Biochemist: The target is a Streptomyces acyl carrier protein: MSAMYDRLVDLLVDRFEVDRSEIGPDTRFEDLDMDSLFLVELLLVIQSEFKVDIAEDAATPGDTITAVAELIARESAPAATATTAERA

The starting nanobody is: QVQLQESGGGLVQPGGSLRLSCAASGFTLIPLQESWVRQAPGEGREWVSSINVNKGKTWYADSVKGRFTIARDNVKNTLYLLMDSLKSDDTAVYYCAKRARDSSGRRLYYWGQGTQVTVSS

Structure prediction before any mutation:
């Protein structure tokens, strides 16, 4: 499992009261009764807590938790971009 | 059907204080987590603060930490945001959001209609 996947699962369990036993790599947000309104708040919390710039509509209930973790990893640009920009 | 209504917004000078309230109407649900989100004119939405109803744990965005306090009255099932040291950057529509369980244990999510806070000289 990626480190970002683990961070996202911890966020869901700690901040959104999801039972860890409900979550696997192929679990979709809709499998957890999470609709598009839930995802708006989740993505806003992720943006604030993980310091990433993610659009409010970047995910849907049909997405897996793994897919969103991969999105977060790609968009962790502020720290990664600073490092990459120095080397470029 | 559950409806959320925010109140307590208004016009305030910089450095001032406000208390926002969020009341639910309709059937009572088992609350899980409750949050405040805001949207400034012409901008995207920003998460402000959350409270876990069962544990009482709170979280705040860095932009409001130390100035805002999230609180809940469990008897009235009412969410509050106590805002101190308000700045012009706090001008926004403030929405409450509540996650709850229904009687069958399903997770439900509700978003309010918003209350305007304007901080201006």
């Amino acid at each position: 499992m990626s480190a970002m996947y683990d961070r996202l699962v911890d966020l869901l369990v700690d901040r959104f009261e999801v039972d860890r036993s409900e979550i696997g790599p192929d679990t979709r947000f809709e499998d957890l009764d999470m609709d598009s309104l839930f995802l708006v708040e989740l993505l806003l919390v992720i943006q604030s807590e993980f310091k990433v710039d993610i659009a409010e509509d970047a995910a849907t209930p049909g997405d897996t938790i793994t897919a969103v973790a991969e999105l977060i990893a790609r968009e962790s640009a502020p720290a990664a971009t600073a490092t990459t920009a120095e080397r470029a | 059907q559950v409806q959320l209504q925010e109140s307590g917004g208004g016009l305030v000078q910089p450095g001032g204080s406000l208390r926002l309230s969020c009341a639910a109407s309709g059937f009572t649900l088992i609350p899980l987590q409750e949050s405040w989100v805001r949207q400034a004119p012409g901008e995207g939405r920003e998460w402000v603060s959350s409270i876990n109803v069962n544990k009482g744990k709170t979280w705040y965005a860095d932009s409001v930490k130390g100035r805002f306090t999230i609180a809940r009255d469990n008897v009235k099932n009412t969410l509050y945001l106590l805002m101190d040291s308000l700045k012009s950057d706090d001008t926004a529509v403030y929405y409450c959001a509540k996650r709850a369980r229904d009687s069958s244990g399903r997770r439900l999510y509700y978003w309010g209609q918003g209350t305007q806070v304007t901080v201006s000289s």

All structures and binding effects here are computed rather than measured.

With each chain numbered sequentially, true or false: the nanobody mutation Asn54→Arg, in CDR2, changes binding very little.

Structural biologist: True, as predicted. Asn54 hydrogen-bonds to target Glu17, while arginine finds no lasting partner, so that bond seems dispensable. The parent sequence stays as it is.

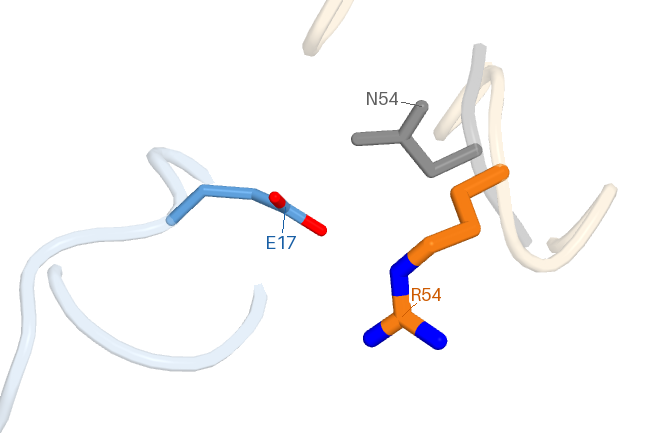
Asn54→Arg, with the old side chain in gray, the new one in orange and target Glu17 in blue. Here and below, any dashes link polar atoms that lie close in one sampled model; the text counts only contacts that most of the models share.

Biochemist: What happens to binding with Arg101→Leu, in CDR3?

Structural biologist: It is predicted to rise, and this variant becomes the parent sequence. Arginine only grazes target Glu17 and leucine has no stable contact, so the benefit may be indirect. Nanobody Gln33 gains a hydrogen bond to target Glu41, while nanobody Asn52 and Lys55 engage target Asp14.

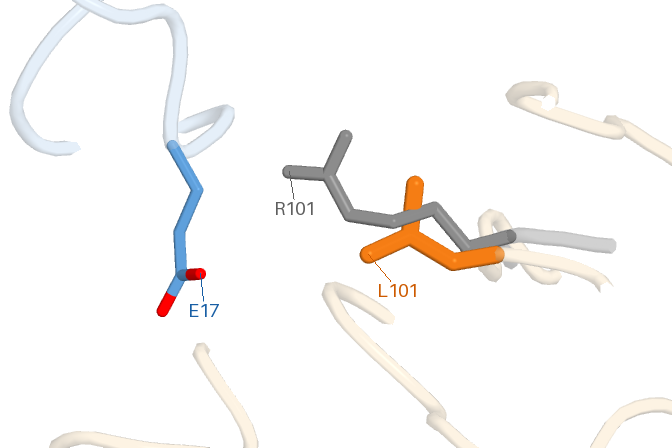
Arg101→Leu with target Glu17.

Biochemist: Would Ser50→Tyr, in CDR2, make binding weaker or stronger than in that parent?

Structural biologist: Much weaker, the predictions say. Serine just brushes target Arg15 and Glu41; tyrosine lies against target Arg15 and Phe16 and bonds to the Arg15 backbone. But the newly gained links to Glu41 and Asp14 vanish, suggesting that the ring displaces its neighbours.

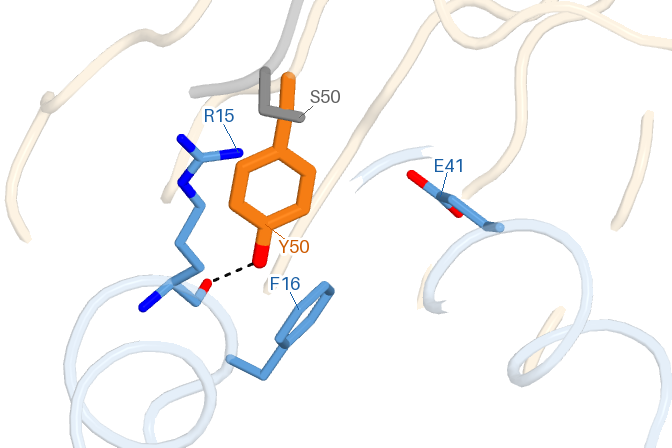
Ser50→Tyr with target Arg15, Phe16 and Glu41.

Biochemist: Would the Asn54→Tyr variant bind less well than the parent sequence?

Structural biologist: Yes, far less well in the model. Position 54 loses its bond to target Glu17, and nanobody Gln33 loses its bond to target Glu41. Arginine gave up the first harmlessly, so the second may matter more.

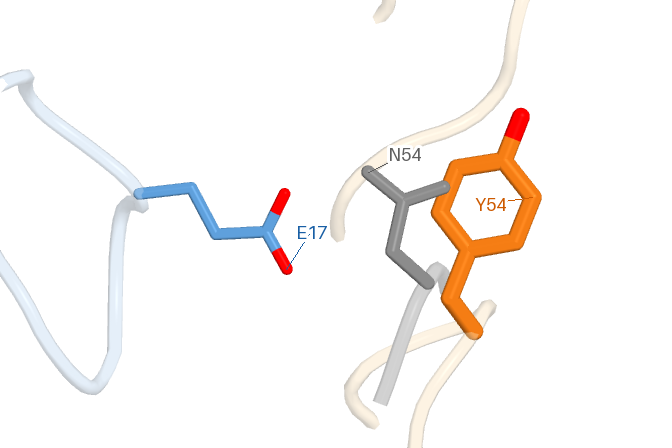
Asn54→Tyr with target Glu17.

Biochemist: Classify binding after Ser35→Asn, in CDR1, as increased, decreased or unchanged.

Structural biologist: Predicted binding is sharply decreased. Both residues hydrogen-bond to target Glu41, but asparagine also presses against it, and nanobody Gln33 loses its own bond there. The extra bulk may crowd the carboxylate.

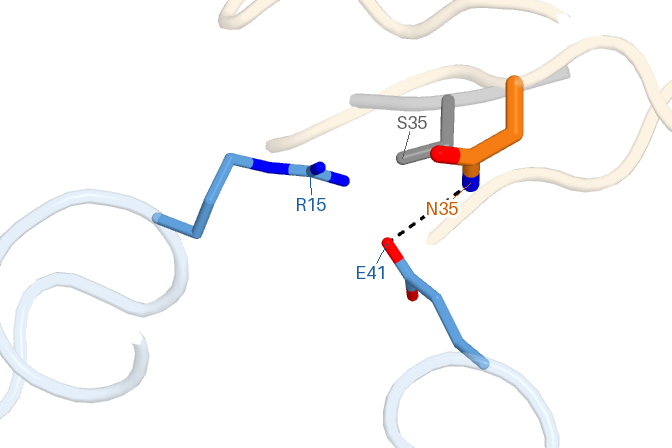
Ser35→Asn with target Arg15 and Glu41.

Biochemist: True or false: Gln33→Val, in CDR1, changes binding very little.

Structural biologist: False; modelled binding deteriorates. Glutamine touches target Phe16 and hydrogen-bonds to Glu41. Valine rests against target Arg15, Phe16 and Glu17 but has no side-chain donor, and the wider packing apparently cannot replace that bond.

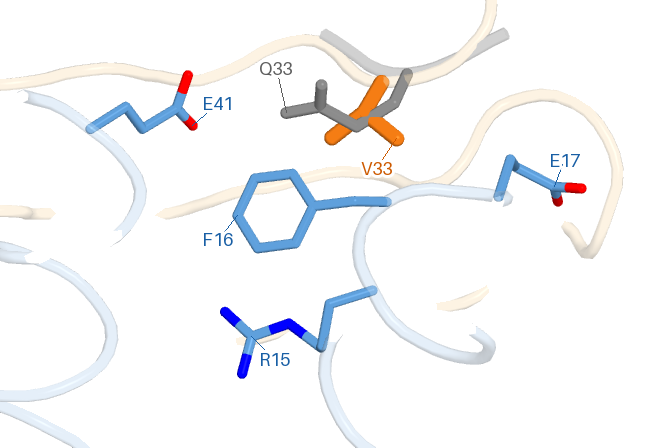
Gln33→Val with target Arg15, Phe16, Glu17 and Glu41.

Biochemist: What happens to binding with Leu32→Arg, in the nanobody's CDR1?

Structural biologist: It is expected to fall. Leucine hardly reaches target Glu17, whereas arginine forms a salt bridge with it. However, nanobody Gln33 switches its hydrogen bond from target Glu41 to Glu17, and nanobody Asn52 releases the target Asp14 backbone, plausibly a poor trade.

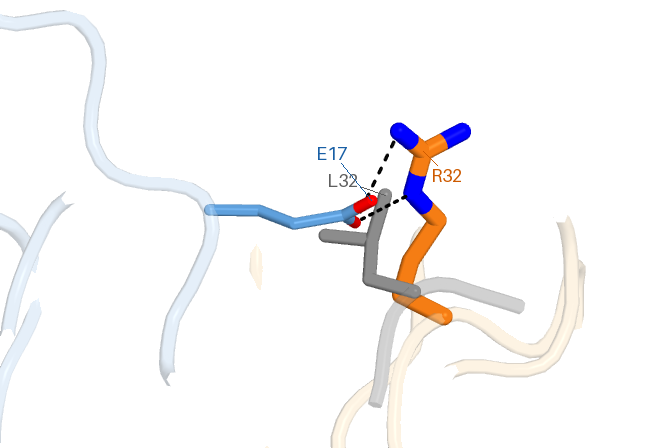
Leu32→Arg with target Glu17.

Biochemist: Would the Ser35→Pro variant bind more weakly or more strongly?

Structural biologist: Far more weakly, by prediction. Proline touches target Glu41 but cannot donate serine's hydrogen bond. Its ring might also strain the nanobody backbone.

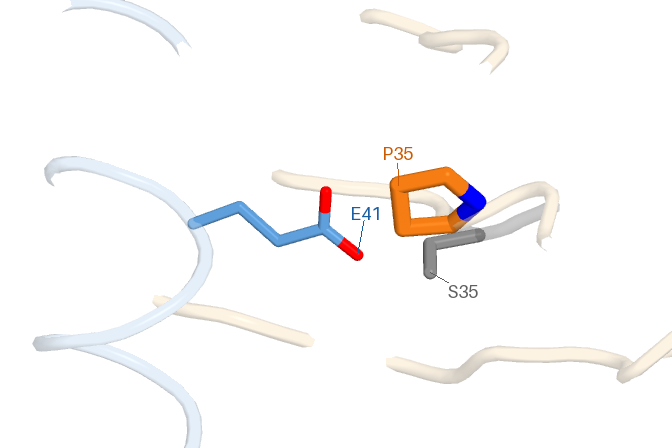
Ser35→Pro with target Glu41.

Biochemist: Would the Ser35→Gln variant bind less well than the parent sequence?

Structural biologist: Yes, the computed drop is large. Glutamine keeps the bond to target Glu41 and adds packing, but nanobody Gln33 again turns toward target Glu17. Together, the replacements suggest that position 35 needs both small size and a hydrogen-bond donor.

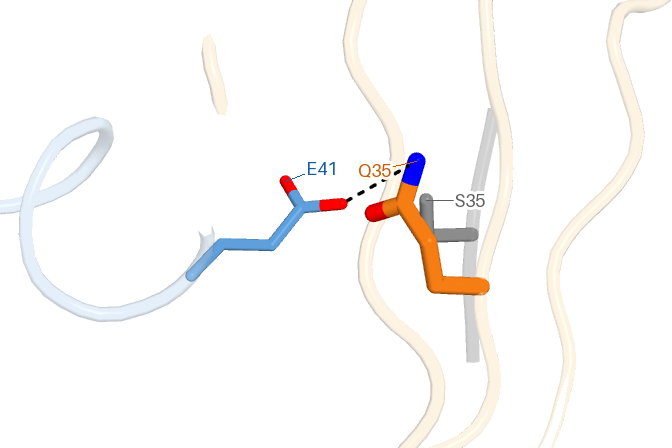
Ser35→Gln with target Glu41.

Biochemist: Is binding increased, decreased or unchanged by Ala100→Val, in CDR3?

Structural biologist: Increased, in the predictions, so Val100 joins Leu101 in the parent sequence. Neither alanine nor valine holds a target contact, leaving no direct explanation. Branching may settle the loop: neighbouring Arg99 gains a bond to the backbone of target Leu32. Nanobody Lys55 also moves its salt bridge from target Asp14 to Glu17.

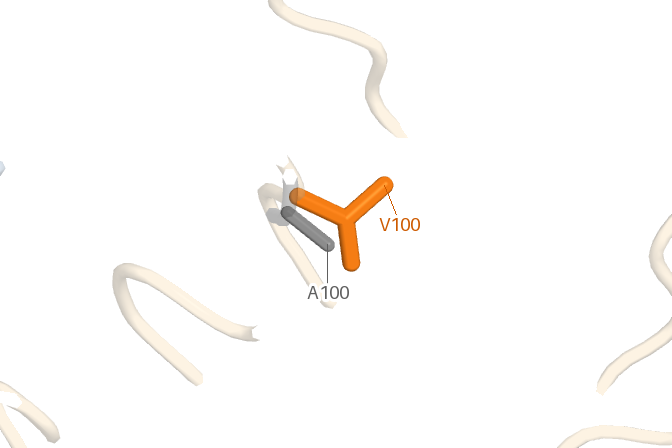
Ala100→Val in close-up.

Biochemist: True or false: on this new parent, Asn54→Arg changes binding very little.

Structural biologist: True; predicted binding is about equal, and Asn54 stays. Arginine now replaces the hydrogen bond to target Glu17 with a salt bridge and keeps the packing. One polar contact seems about as useful as the other.

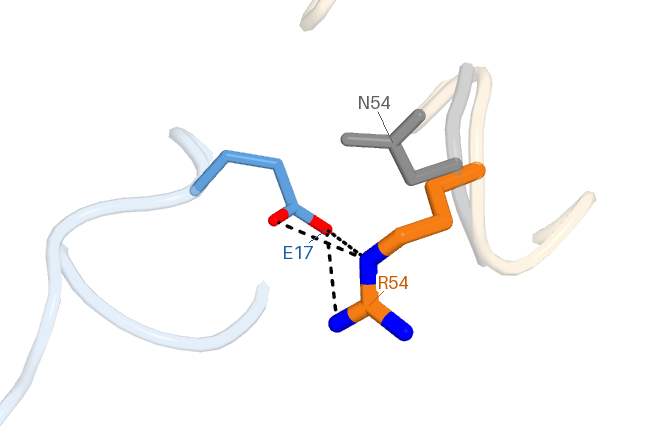
Asn54→Arg with target Glu17.

Biochemist: What happens to binding with Tyr109→Ser, in CDR3?

Structural biologist: It goes down in the model. Tyrosine sits against target Leu37 and Phe38 and hydrogen-bonds to Glu41. Serine still touches the hydrophobic pair but loses the bond, presumably because its hydroxyl cannot reach.

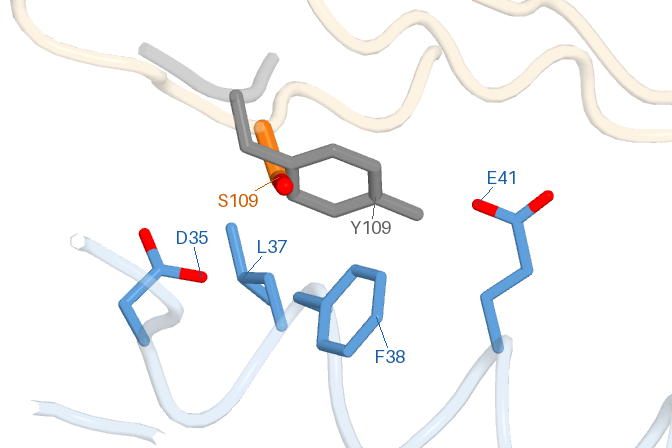
Tyr109→Ser with target Asp35, Leu37, Phe38 and Glu41.

Biochemist: Would Asn52→Glu, in CDR2, make binding weaker or stronger?

Structural biologist: Weaker is the prediction. Asparagine hydrogen-bonds to target Glu17 and the Asp14 backbone. Glutamate loses both bonds and puts a negative charge beside Glu17, which probably repels it.

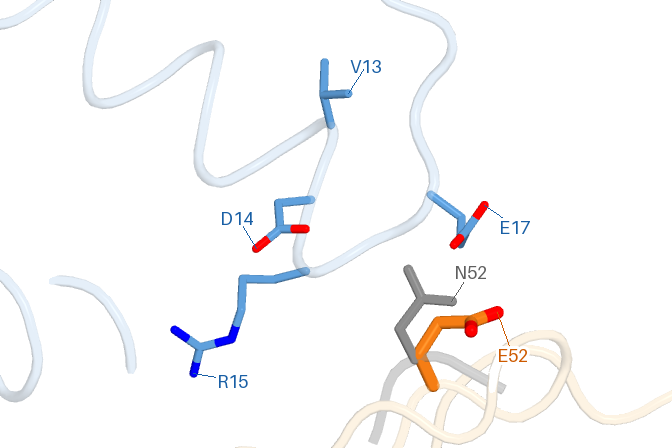
Asn52→Glu with target Val13, Asp14, Arg15 and Glu17.

Biochemist: Would the Tyr109→Phe variant bind less well than the parent sequence?

Structural biologist: Yes, it is expected to bind far less well. The ring still meets target Leu37 and Phe38, but without the hydroxyl it cannot bond to Glu41, and nanobody Gln33 loses its bond there too. Phenylalanine now lies against that glutamate without satisfying it, which may explain why it costs more than serine.

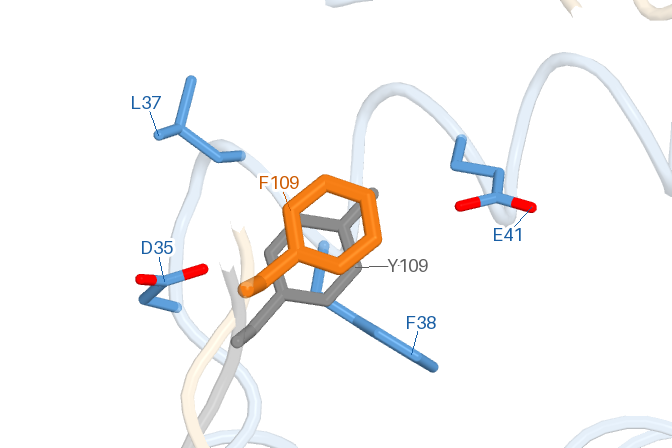
Tyr109→Phe with target Asp35, Leu37, Phe38 and Glu41.

Biochemist: Classify binding with Ser50→Tyr on the current parent: increased, decreased or unchanged?

Structural biologist: Greatly decreased again, as computed. Tyrosine trades serine's glancing contacts for packing against target Arg15 and Phe16 and a bond to the Arg15 backbone. Nanobody Gln33 again loses its bond to target Glu41, and nanobody Lys55 its bridge to target Glu17, consistent with crowding.

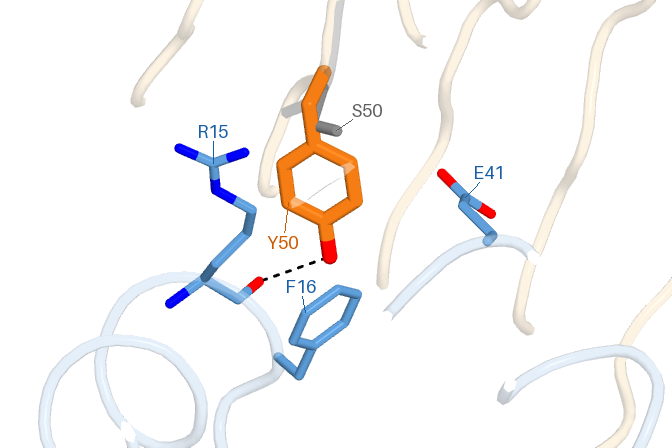
Ser50→Tyr with target Arg15, Phe16 and Glu41.

Biochemist: True or false: Gln33→Tyr changes binding very little.

Structural biologist: False; predicted binding improves, and the mutation is kept. Tyrosine preserves glutamine's contact with target Phe16 and its hydrogen bond to Glu41, and adds packing against Arg15 and Glu41. Unlike valine, it offers more surface while keeping a donor, which probably explains the gain. Nanobody Asn52 also picks up a bond to the target Arg15 backbone.

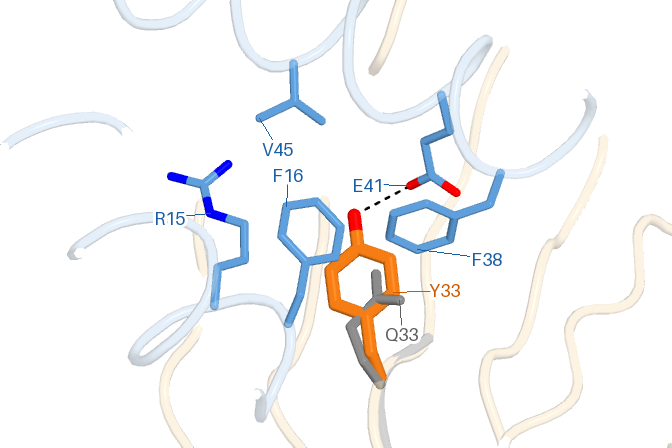
Gln33→Tyr with target Arg15, Phe16, Phe38, Glu41 and Val45.

Biochemist: Which design is best overall?

Structural biologist: The one combining Arg101→Leu, Ala100→Val and Gln33→Tyr, predicted to bind far better than the start, with a confidently modelled interface: QVQLQESGGGLVQPGGSLRLSCAASGFTLIPLYESWVRQAPGEGREWVSSINVNKGKTWYADSVKGRFTIARDNVKNTLYLLMDSLKSDDTAVYYCAKRVLDSSGRRLYYWGQGTQVTVSS

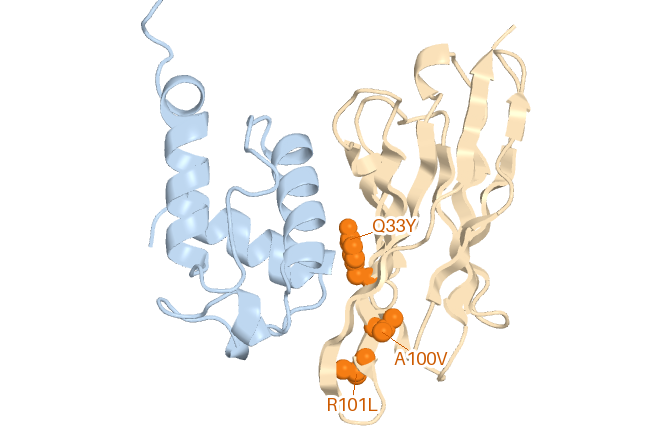
The final complex, with the target in pale blue, the nanobody in pale orange and the mutated side chains as orange spheres.

Biochemist: What does this target want from a binder?

Structural biologist: The predictions favor surrounding target Glu41 with hydrogen-bond donors that fit: a small serine at nanobody position 35, and tyrosines at 33 and 109, whose rings also cover target Phe16, Leu37 and Phe38. Acidic target Asp14 and Glu17 suit neutral donors, notably nanobody Asn52, with lysines nearby. Valine at nanobody position 100 and leucine at 101 are favored, apparently indirectly.

Farther out, nanobody Trp47 covers target Leu44 and Val45, and nanobody Arg107 pairs with target Glu22 and Asp33, though no variant tests these contacts.

The predictions disfavor extra bulk at nanobody positions 35 and 50, proline at 35, tyrosine at 54, a negative charge at 52, and any added packing or salt bridge that costs a hydrogen bond to target Glu41.